User: A binder for this site has to satisfy several chemistries at once: exposed aromatic rings that want greasy or flat partners, acidic side chains that want positive charge, and a glycine-rich loop that offers little but backbone. The target is the Lcl C-terminal domain-containing protein, from bacteria, and the binder is a nanobody. I'd like to go through a series of mutations, each tried on the best design so far.
Target sequence: MSSTDTLQQIRFTQTHGGVLTVIDATTGLEWSAQPVARNVSHQDAAIACAGLQLGGHHDWRLPTRQELLSLVDLTRHAPAIDTDAFPNFPSQWFWTSDLCAWSPASAWGVYFGSGDVYDLPRDGGGFALAVRRAGQ
Starting nanobody: QVKLEESGGGLVQAGGSLRLSCAASGSISSIFVMGWFRQAPGKEREFVADILLRDDKTYYADSVKGRFTIYRDNYKNTVYLQMNSLKPEDTAVYYCNAKTFPGANDYWGQGTQVTVSS

This is the structural model for those sequences.
């Protein structure tokens, strides 16, 4: 790969004047630009995403672990995410829809300070980011 | 609730050293990250360093790598920031931060002034 590829593919596109959603060209996913719930149980995080009506869409959901990890940028810290695309993104725990197979009272979460993944008690507090398939 | 008390700030000549301390009290069993941020006059608060308490992983802002070291006391709920080779651009109010889980909350100290004279 040479340096002649000076026009990099734009991965993230902010929508609606840069305040509502972000489209990720790499994954074909569209994200809420900000958390949709803060410091809530796992169940309440899923409910907040499912009830969200953002950008004229109603098919929002809590992301899987793989989907949320796709946003992690390990070249950054506090937060470990592209902050030009996601301004003011909190360095906090974000819930995924994946339950921990070996600890059923827990679900997987991503800590966006470092990009690490941990199993977290589902009745604990975490943040929620909403996702949908772009173009639907 | 978590309370954070910073100490160790002061005035130092460029090239000198300071050690900041942050003592946590209260509901400390839920703390999973402790660290330091700083704010210079007219600037936004910026990340300096943190330590993840589960595995002692440490992270540093590029501007302080190799000069600052964060570490903790295993017997006290205290985190230290050793600041070496200080530069005038390190002048700021330094704030201790603790993040908790469950109950994903941020707690902040009142701040301690570090002034590096040229």
What does the starting design do at the site?

Advisor: A structure prediction model supplies every pose and every verdict on binding here; no assay has measured any of it. Residues are numbered sequentially along each chain. In the starting model, the binder's CDR1 residue F32 lies against the target's W93 and Y111. In CDR2, D50 hydrogen-bonds to H77, and Y59 touches H77 and S114. CDR3 does the most: F101 sits among W93, W95, L120, P121 and G125, A104 reaches N39 and F127, and D106 hydrogen-bonds to Q92. This design is the first incumbent.

User: The first step is D106K, late in CDR3, swapping an acid for a base. What happens?

Advisor: D106K is strongly disfavored by the calculation, so the incumbent stays. D106 hydrogen-bonds to the target's Q92, whereas the K106 variant gives no pose the model trusts, so no new contacts can be read. Reversing the charge probably removes a partner that suited Q92.

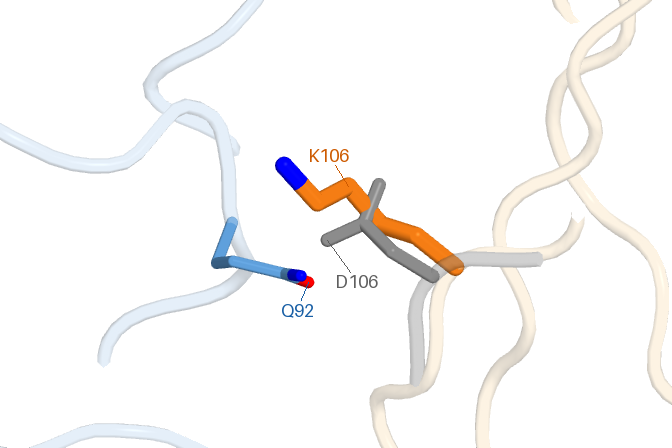
D106K beside the target's Q92, with the old side chain in gray, the new one in orange and the target in blue. These views use one predicted model apiece and draw its polar contacts as dashes; the description keeps to bonds found in a majority of the models.

User: Next is G103H, also in CDR3. It puts a ring where there was no side chain at all.

Advisor: This mutation is predicted to improve binding, and H103 enters the incumbent. G103 made only slight contact with the target's N39 and G125; H103 rests on G124. Nearby, P102 shifts from G124 to P121 and gains a backbone-to-backbone hydrogen bond with G125. The likely benefit is extra surface over a glycine loop that has no side chains of its own.

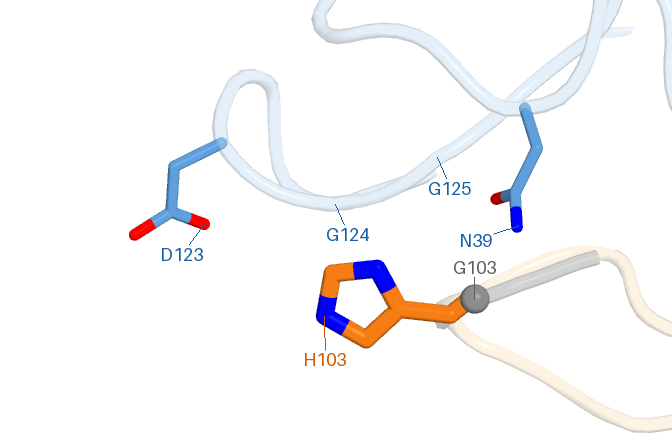
G103H near the target's N39, D123, G124 and G125.

User: Then P102T, right beside the new histidine. Proline becomes a small polar residue.

Advisor: It is expected to hurt, and the incumbent is unchanged. T102 keeps the backbone bond to the target's G125 but gives up P102's contact with P121. Elsewhere, K99 no longer touches S91 and A104 loses its backbone bond to G125. R54 gains a salt bridge with D119, which evidently doesn't compensate. Losing nonpolar contact at P121 may be part of the cost.

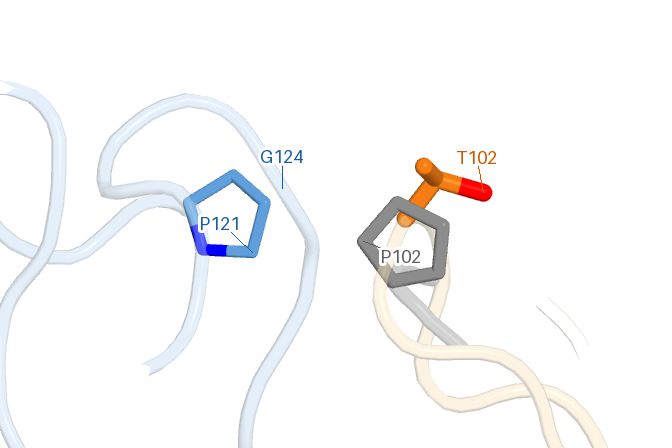
P102T near the target's P121 and G124.

User: What about F32V in CDR1, a large aromatic ring cut down to a small aliphatic side chain?

Advisor: F32V is predicted to destabilize the complex by a wide margin, so F32 stays. In the incumbent, F32 covers the target's W93 and Y118; V32 reaches only W93. V33 and K99 both pick up contact with W93, yet H103 loses G124 and P102 loses P121. Valine is probably too small to serve two aromatic residues.

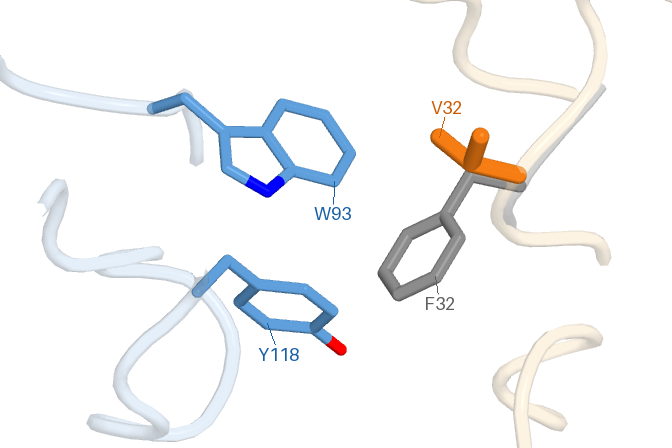
F32V near the target's W93 and Y118.

User: The next step is Y59H in CDR2, one ring for a smaller, more polar one.

Advisor: The model expects this to hurt badly, and Y59 remains. Y59 touches the target's H77 and S114, while H59 keeps only H77. K99 also loses its side-chain hydrogen bond to the S91 backbone, and V33 its contact with Y111. The smaller ring plausibly covers less of the site.

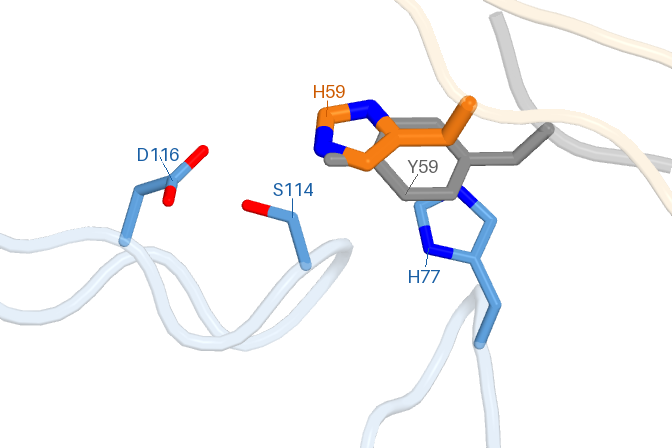
Y59H near the target's H77, S114 and D116.

User: Still in CDR2, L52M exchanges a branched hydrophobe for a longer, more flexible one.

Advisor: L52M is favored by the calculation, so M52 joins H103 in the incumbent. L52 only grazed the target's S114, D116 and Y118; M52 settles against Y111, although V33 loses its own contact there. A longer nonpolar chain that can reach an aromatic ring is a reasonable explanation.

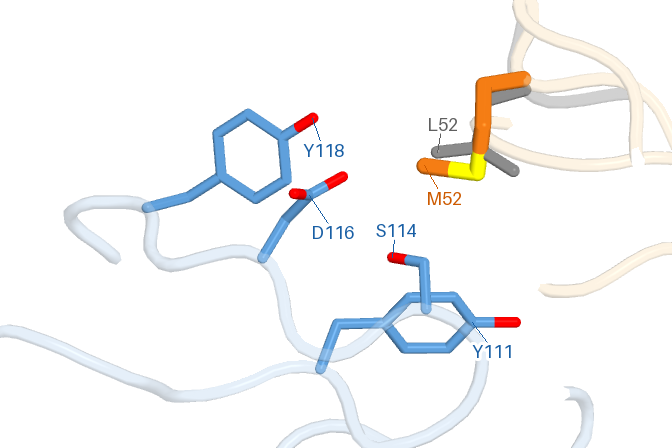
L52M near the target's Y111, S114, D116 and Y118.

User: Now a double mutation in CDR3: T100E with F101I. One adds a negative charge, the other replaces an aromatic ring with an aliphatic chain.

Advisor: Together they are predicted to make almost no difference, and the incumbent keeps T100 and F101. E100 lies at the edge of the target's W93, just as T100 did. I101 holds W93 and L120 but drops F101's contact with P121. Isoleucine is still hydrophobic, which may soften the change, but the pair can't tell us what either mutation does alone.

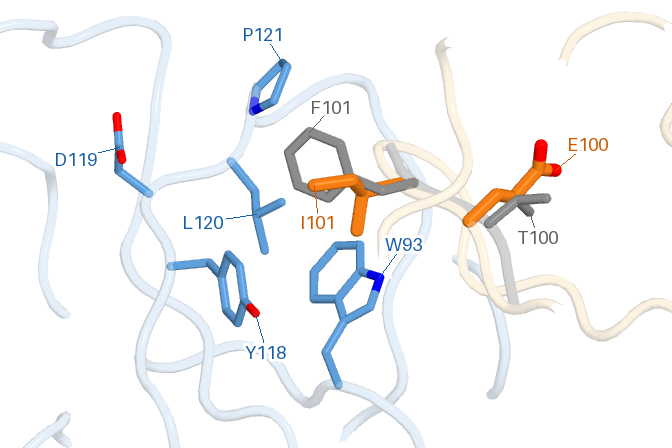
T100E and F101I near the target's W93, Y118, D119, L120 and P121.

User: P102T comes round again, this time with M52 present. Does the new background alter the verdict?

Advisor: No, it is again predicted to impair binding, and P102 stays. This time T102 only skims the target's G125, losing both the backbone bond and the contact with P121. K99 lets go of S91 altogether, and new contacts from V33, M52 and F101 don't make up for it. As before, lost nonpolar contact at P121 is a plausible factor.

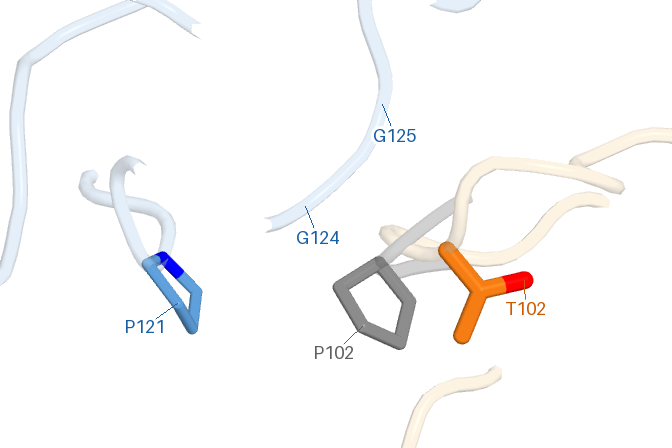
P102T, in the background with M52, near the target's P121, G124 and G125.

User: And if P102T arrives together with F101R, which replaces the aromatic ring with a long, positively charged chain?

Advisor: The pair is predicted to stabilize the complex, and both mutations are carried forward. F101 covered the target's W93, L120 and P121. R101 gives those up for a salt bridge with D119 and a side-chain hydrogen bond to the D119 backbone. T102 keeps the backbone bond to G125, and the backbone of T100 now bonds to W93. Pairing opposite charges probably helps. Since P102T alone was disfavored in this same background, the gain depends on F101R being there, but F101R by itself is untested.

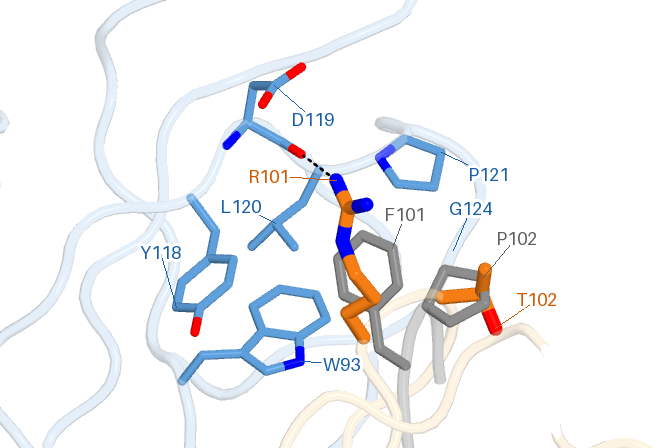
F101R and P102T near the target's W93, Y118, D119, L120, P121 and G124.

User: With R101 and T102 in place, the next step is T102V plus A104V, two branched hydrophobes in CDR3.

Advisor: That pair is strongly disfavored by the calculation, and the incumbent stands. V102 touches the target's P121 but loses the backbone bond to G125. A104 had backbone bonds to N39 and G125 and contacts with Q92, W93 and F127; V104 holds on to nothing steadily. The added bulk at 104 may not fit, though the step doesn't separate the two mutations.

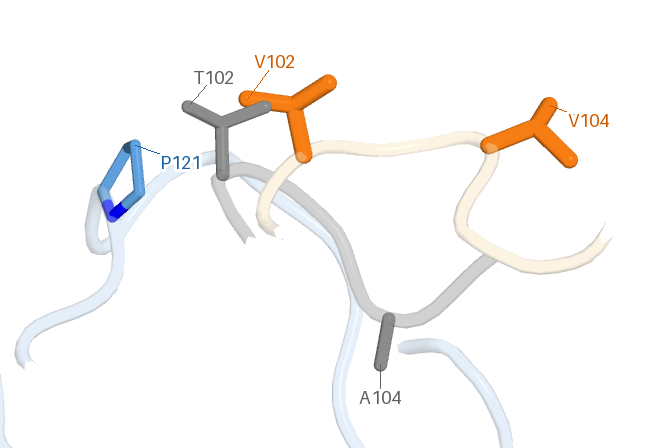
T102V and A104V near the target's P121, with the old binder laid onto the new pose.

User: Then T100I, which removes a hydroxyl and adds hydrophobic bulk.

Advisor: T100I is expected to hurt, so T100 is retained. The contacts don't explain why: I100 keeps the backbone hydrogen bond to the target's W93, and A104 even gains contact with N39.

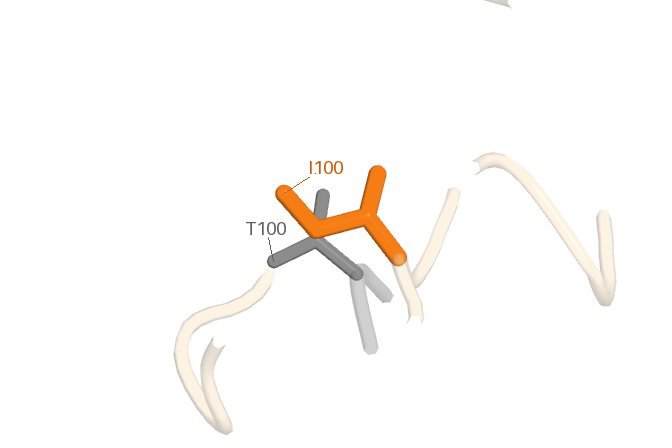
T100I in CDR3, where no target residue is close enough to be drawn.

User: Back in CDR2, how does D50Y fare, with a small acid becoming a large aromatic?

Advisor: It is predicted to impair binding severely, and D50 stays. D50 touches the target's H77 and hydrogen-bonds to it; with Y50 the model finds no pose it can stand behind. Tyrosine is much bulkier and lacks the acid's charge, either of which could be the problem.

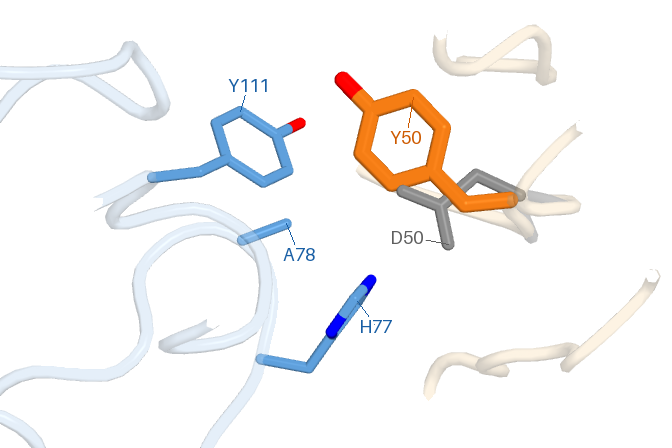
D50Y near the target's H77, A78 and Y111, with the variant laid onto the earlier design's pose.

User: T102G strips position 102 of its side chain.

Advisor: The calculation strongly disfavors it, leaving T102 in the incumbent. G102 still makes the backbone bond to the target's G125, so that bond can't account for the verdict. What disappears is the neighboring backbone bond from T100 to W93. Glycine's extra flexibility may loosen this stretch of the loop.

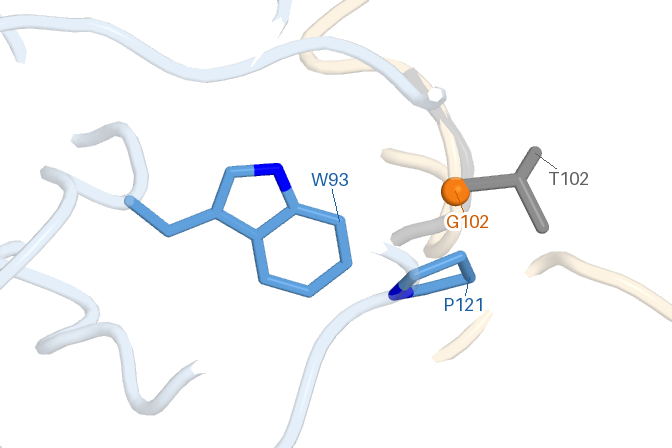
T102G near the target's W93 and P121.

User: Next, M52Y and T102Q together: an aromatic in CDR2 and a longer polar chain in CDR3.

Advisor: The combination is predicted to destabilize the complex, and the incumbent holds. Y52 keeps M52's contact with the target's Y111 and adds H77 and S114, but Y59 loses S114. Q102 retains the backbone bond to G125. More contacts at 52 don't bring a better prediction here, perhaps because Y52 takes space Y59 was using. Which mutation does the harm is unresolved.

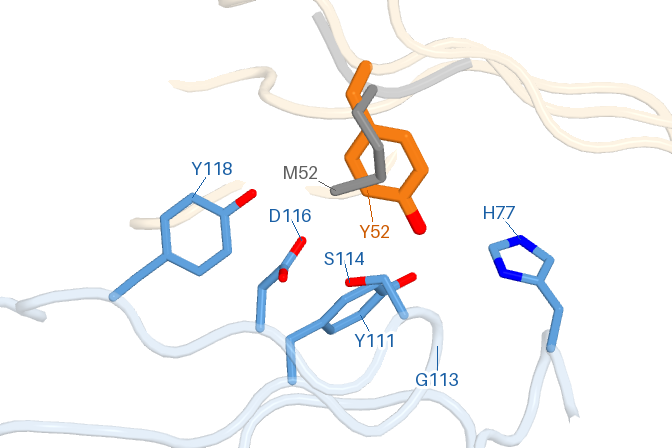
The M52Y part of the double mutation, near the target's H77, Y111, G113, S114, D116 and Y118.

User: R101W puts an aromatic back at position 101, larger than the original phenylalanine.

Advisor: This one is expected to hurt a great deal, so R101 remains. W101 lies against the target's W93 and Y118, but the salt bridge and hydrogen bond to D119 are gone. F32 also loses Y118, and H103 loses G124. Neutral tryptophan can't replace arginine's charge beside an acid, which probably matters.

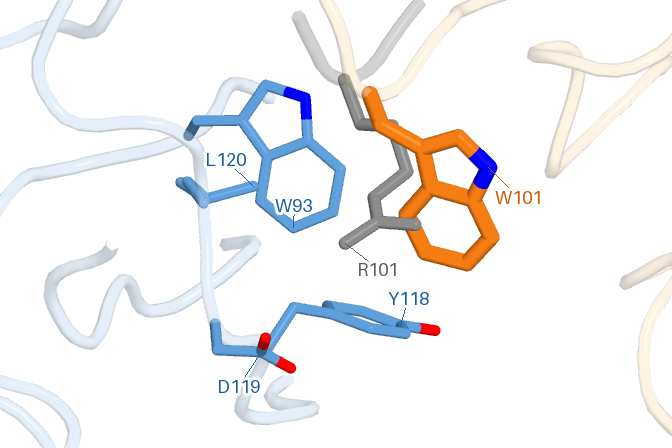
R101W near the target's W93, Y118, D119 and L120.

User: H103G takes the histidine away again. Is it still needed now that its neighbors have changed?

Advisor: Apparently so: removing it is predicted to impair binding by a large margin. H103 covers the target's G124 and G125, while G103 only brushes N39 and G125. A104 gains contact with N39 but loses its backbone bond to G125. The missing side-chain surface is the likeliest cause.

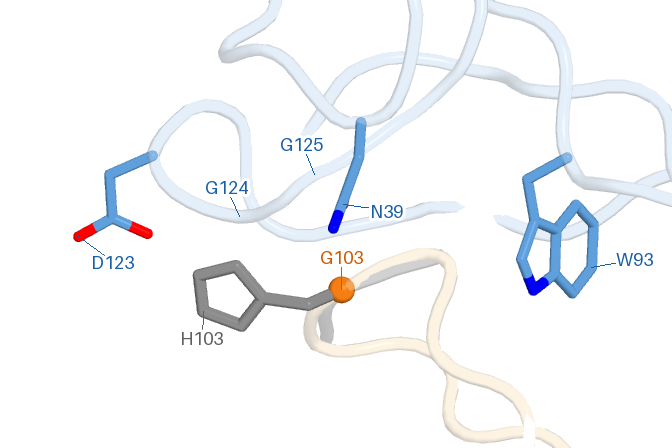
H103G near the target's N39, W93, D123, G124 and G125.

User: Finally, D106L revisits the first position, with a hydrophobe instead of a base.

Advisor: D106L is strongly disfavored by the calculation, and D106 stays. Its hydrogen bond to the target's Q92 has no counterpart, because the L106 variant yields no reliable pose. Leucine's side chain can't hydrogen-bond, which fits the result.

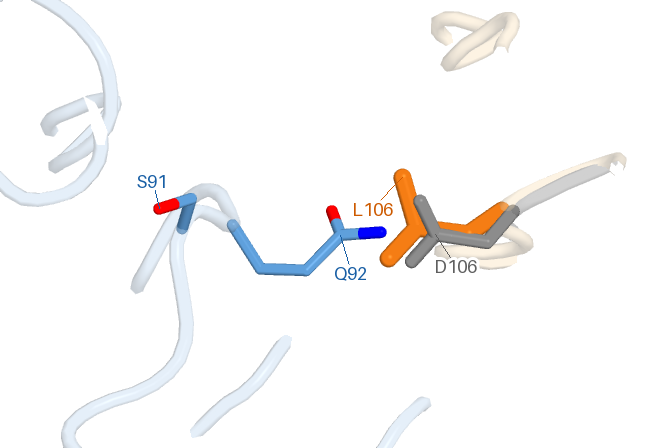
D106L near the target's S91 and Q92, with the variant laid onto the earlier design's pose.

User: Which design is the overall best, then, and what does this target want from a binder?

Advisor: The best is the incumbent carrying L52M, F101R, P102T and G103H, predicted to be far better than the start, with a confidently modelled interface.
Final design: QVKLEESGGGLVQAGGSLRLSCAASGSISSIFVMGWFRQAPGKEREFVADIMLRDDKTYYADSVKGRFTIYRDNYKNTVYLQMNSLKPEDTAVYYCNAKTRTHANDYWGQGTQVTVSS

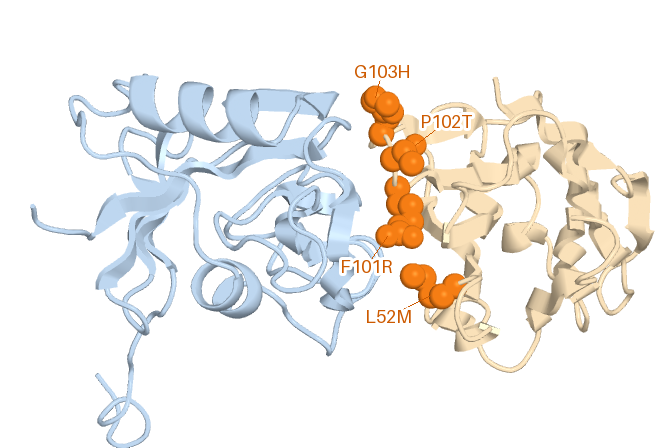
The whole final complex, with the target in pale blue, the binder in pale orange and the side chains that differ from the start as orange spheres.

As for what the target wants, the predictions favor a binder that matches each patch with its own chemistry. For the aromatic patch of W93, Y111 and Y118, keep a large aromatic at binder position 32 and a flexible hydrophobe, methionine, at 52. Leucine was weaker there, and tyrosine gave no gain in its one, paired test. Around H77 and S114, keep D50 and Y59; the one replacement tried at each was strongly disfavored.

In CDR3, arginine at 101 suits D119, and tryptophan is a poor substitute. Threonine at 102 is favored only alongside R101. Glycine there is disfavored, and valine and glutamine each appeared in losing pairs. Histidine at 103 is supported both when added and when removed, so cover the glycine loop. Keep 104 small, with some doubt, since A104V was tested only with T102V. Leave T100 alone, and keep the acid at 106 facing Q92, where neither a base nor a hydrophobe was tolerated.

Above all, avoid judging a mutation by contact count: several disfavored ones gained contacts. All of this remains a prediction until binding is measured.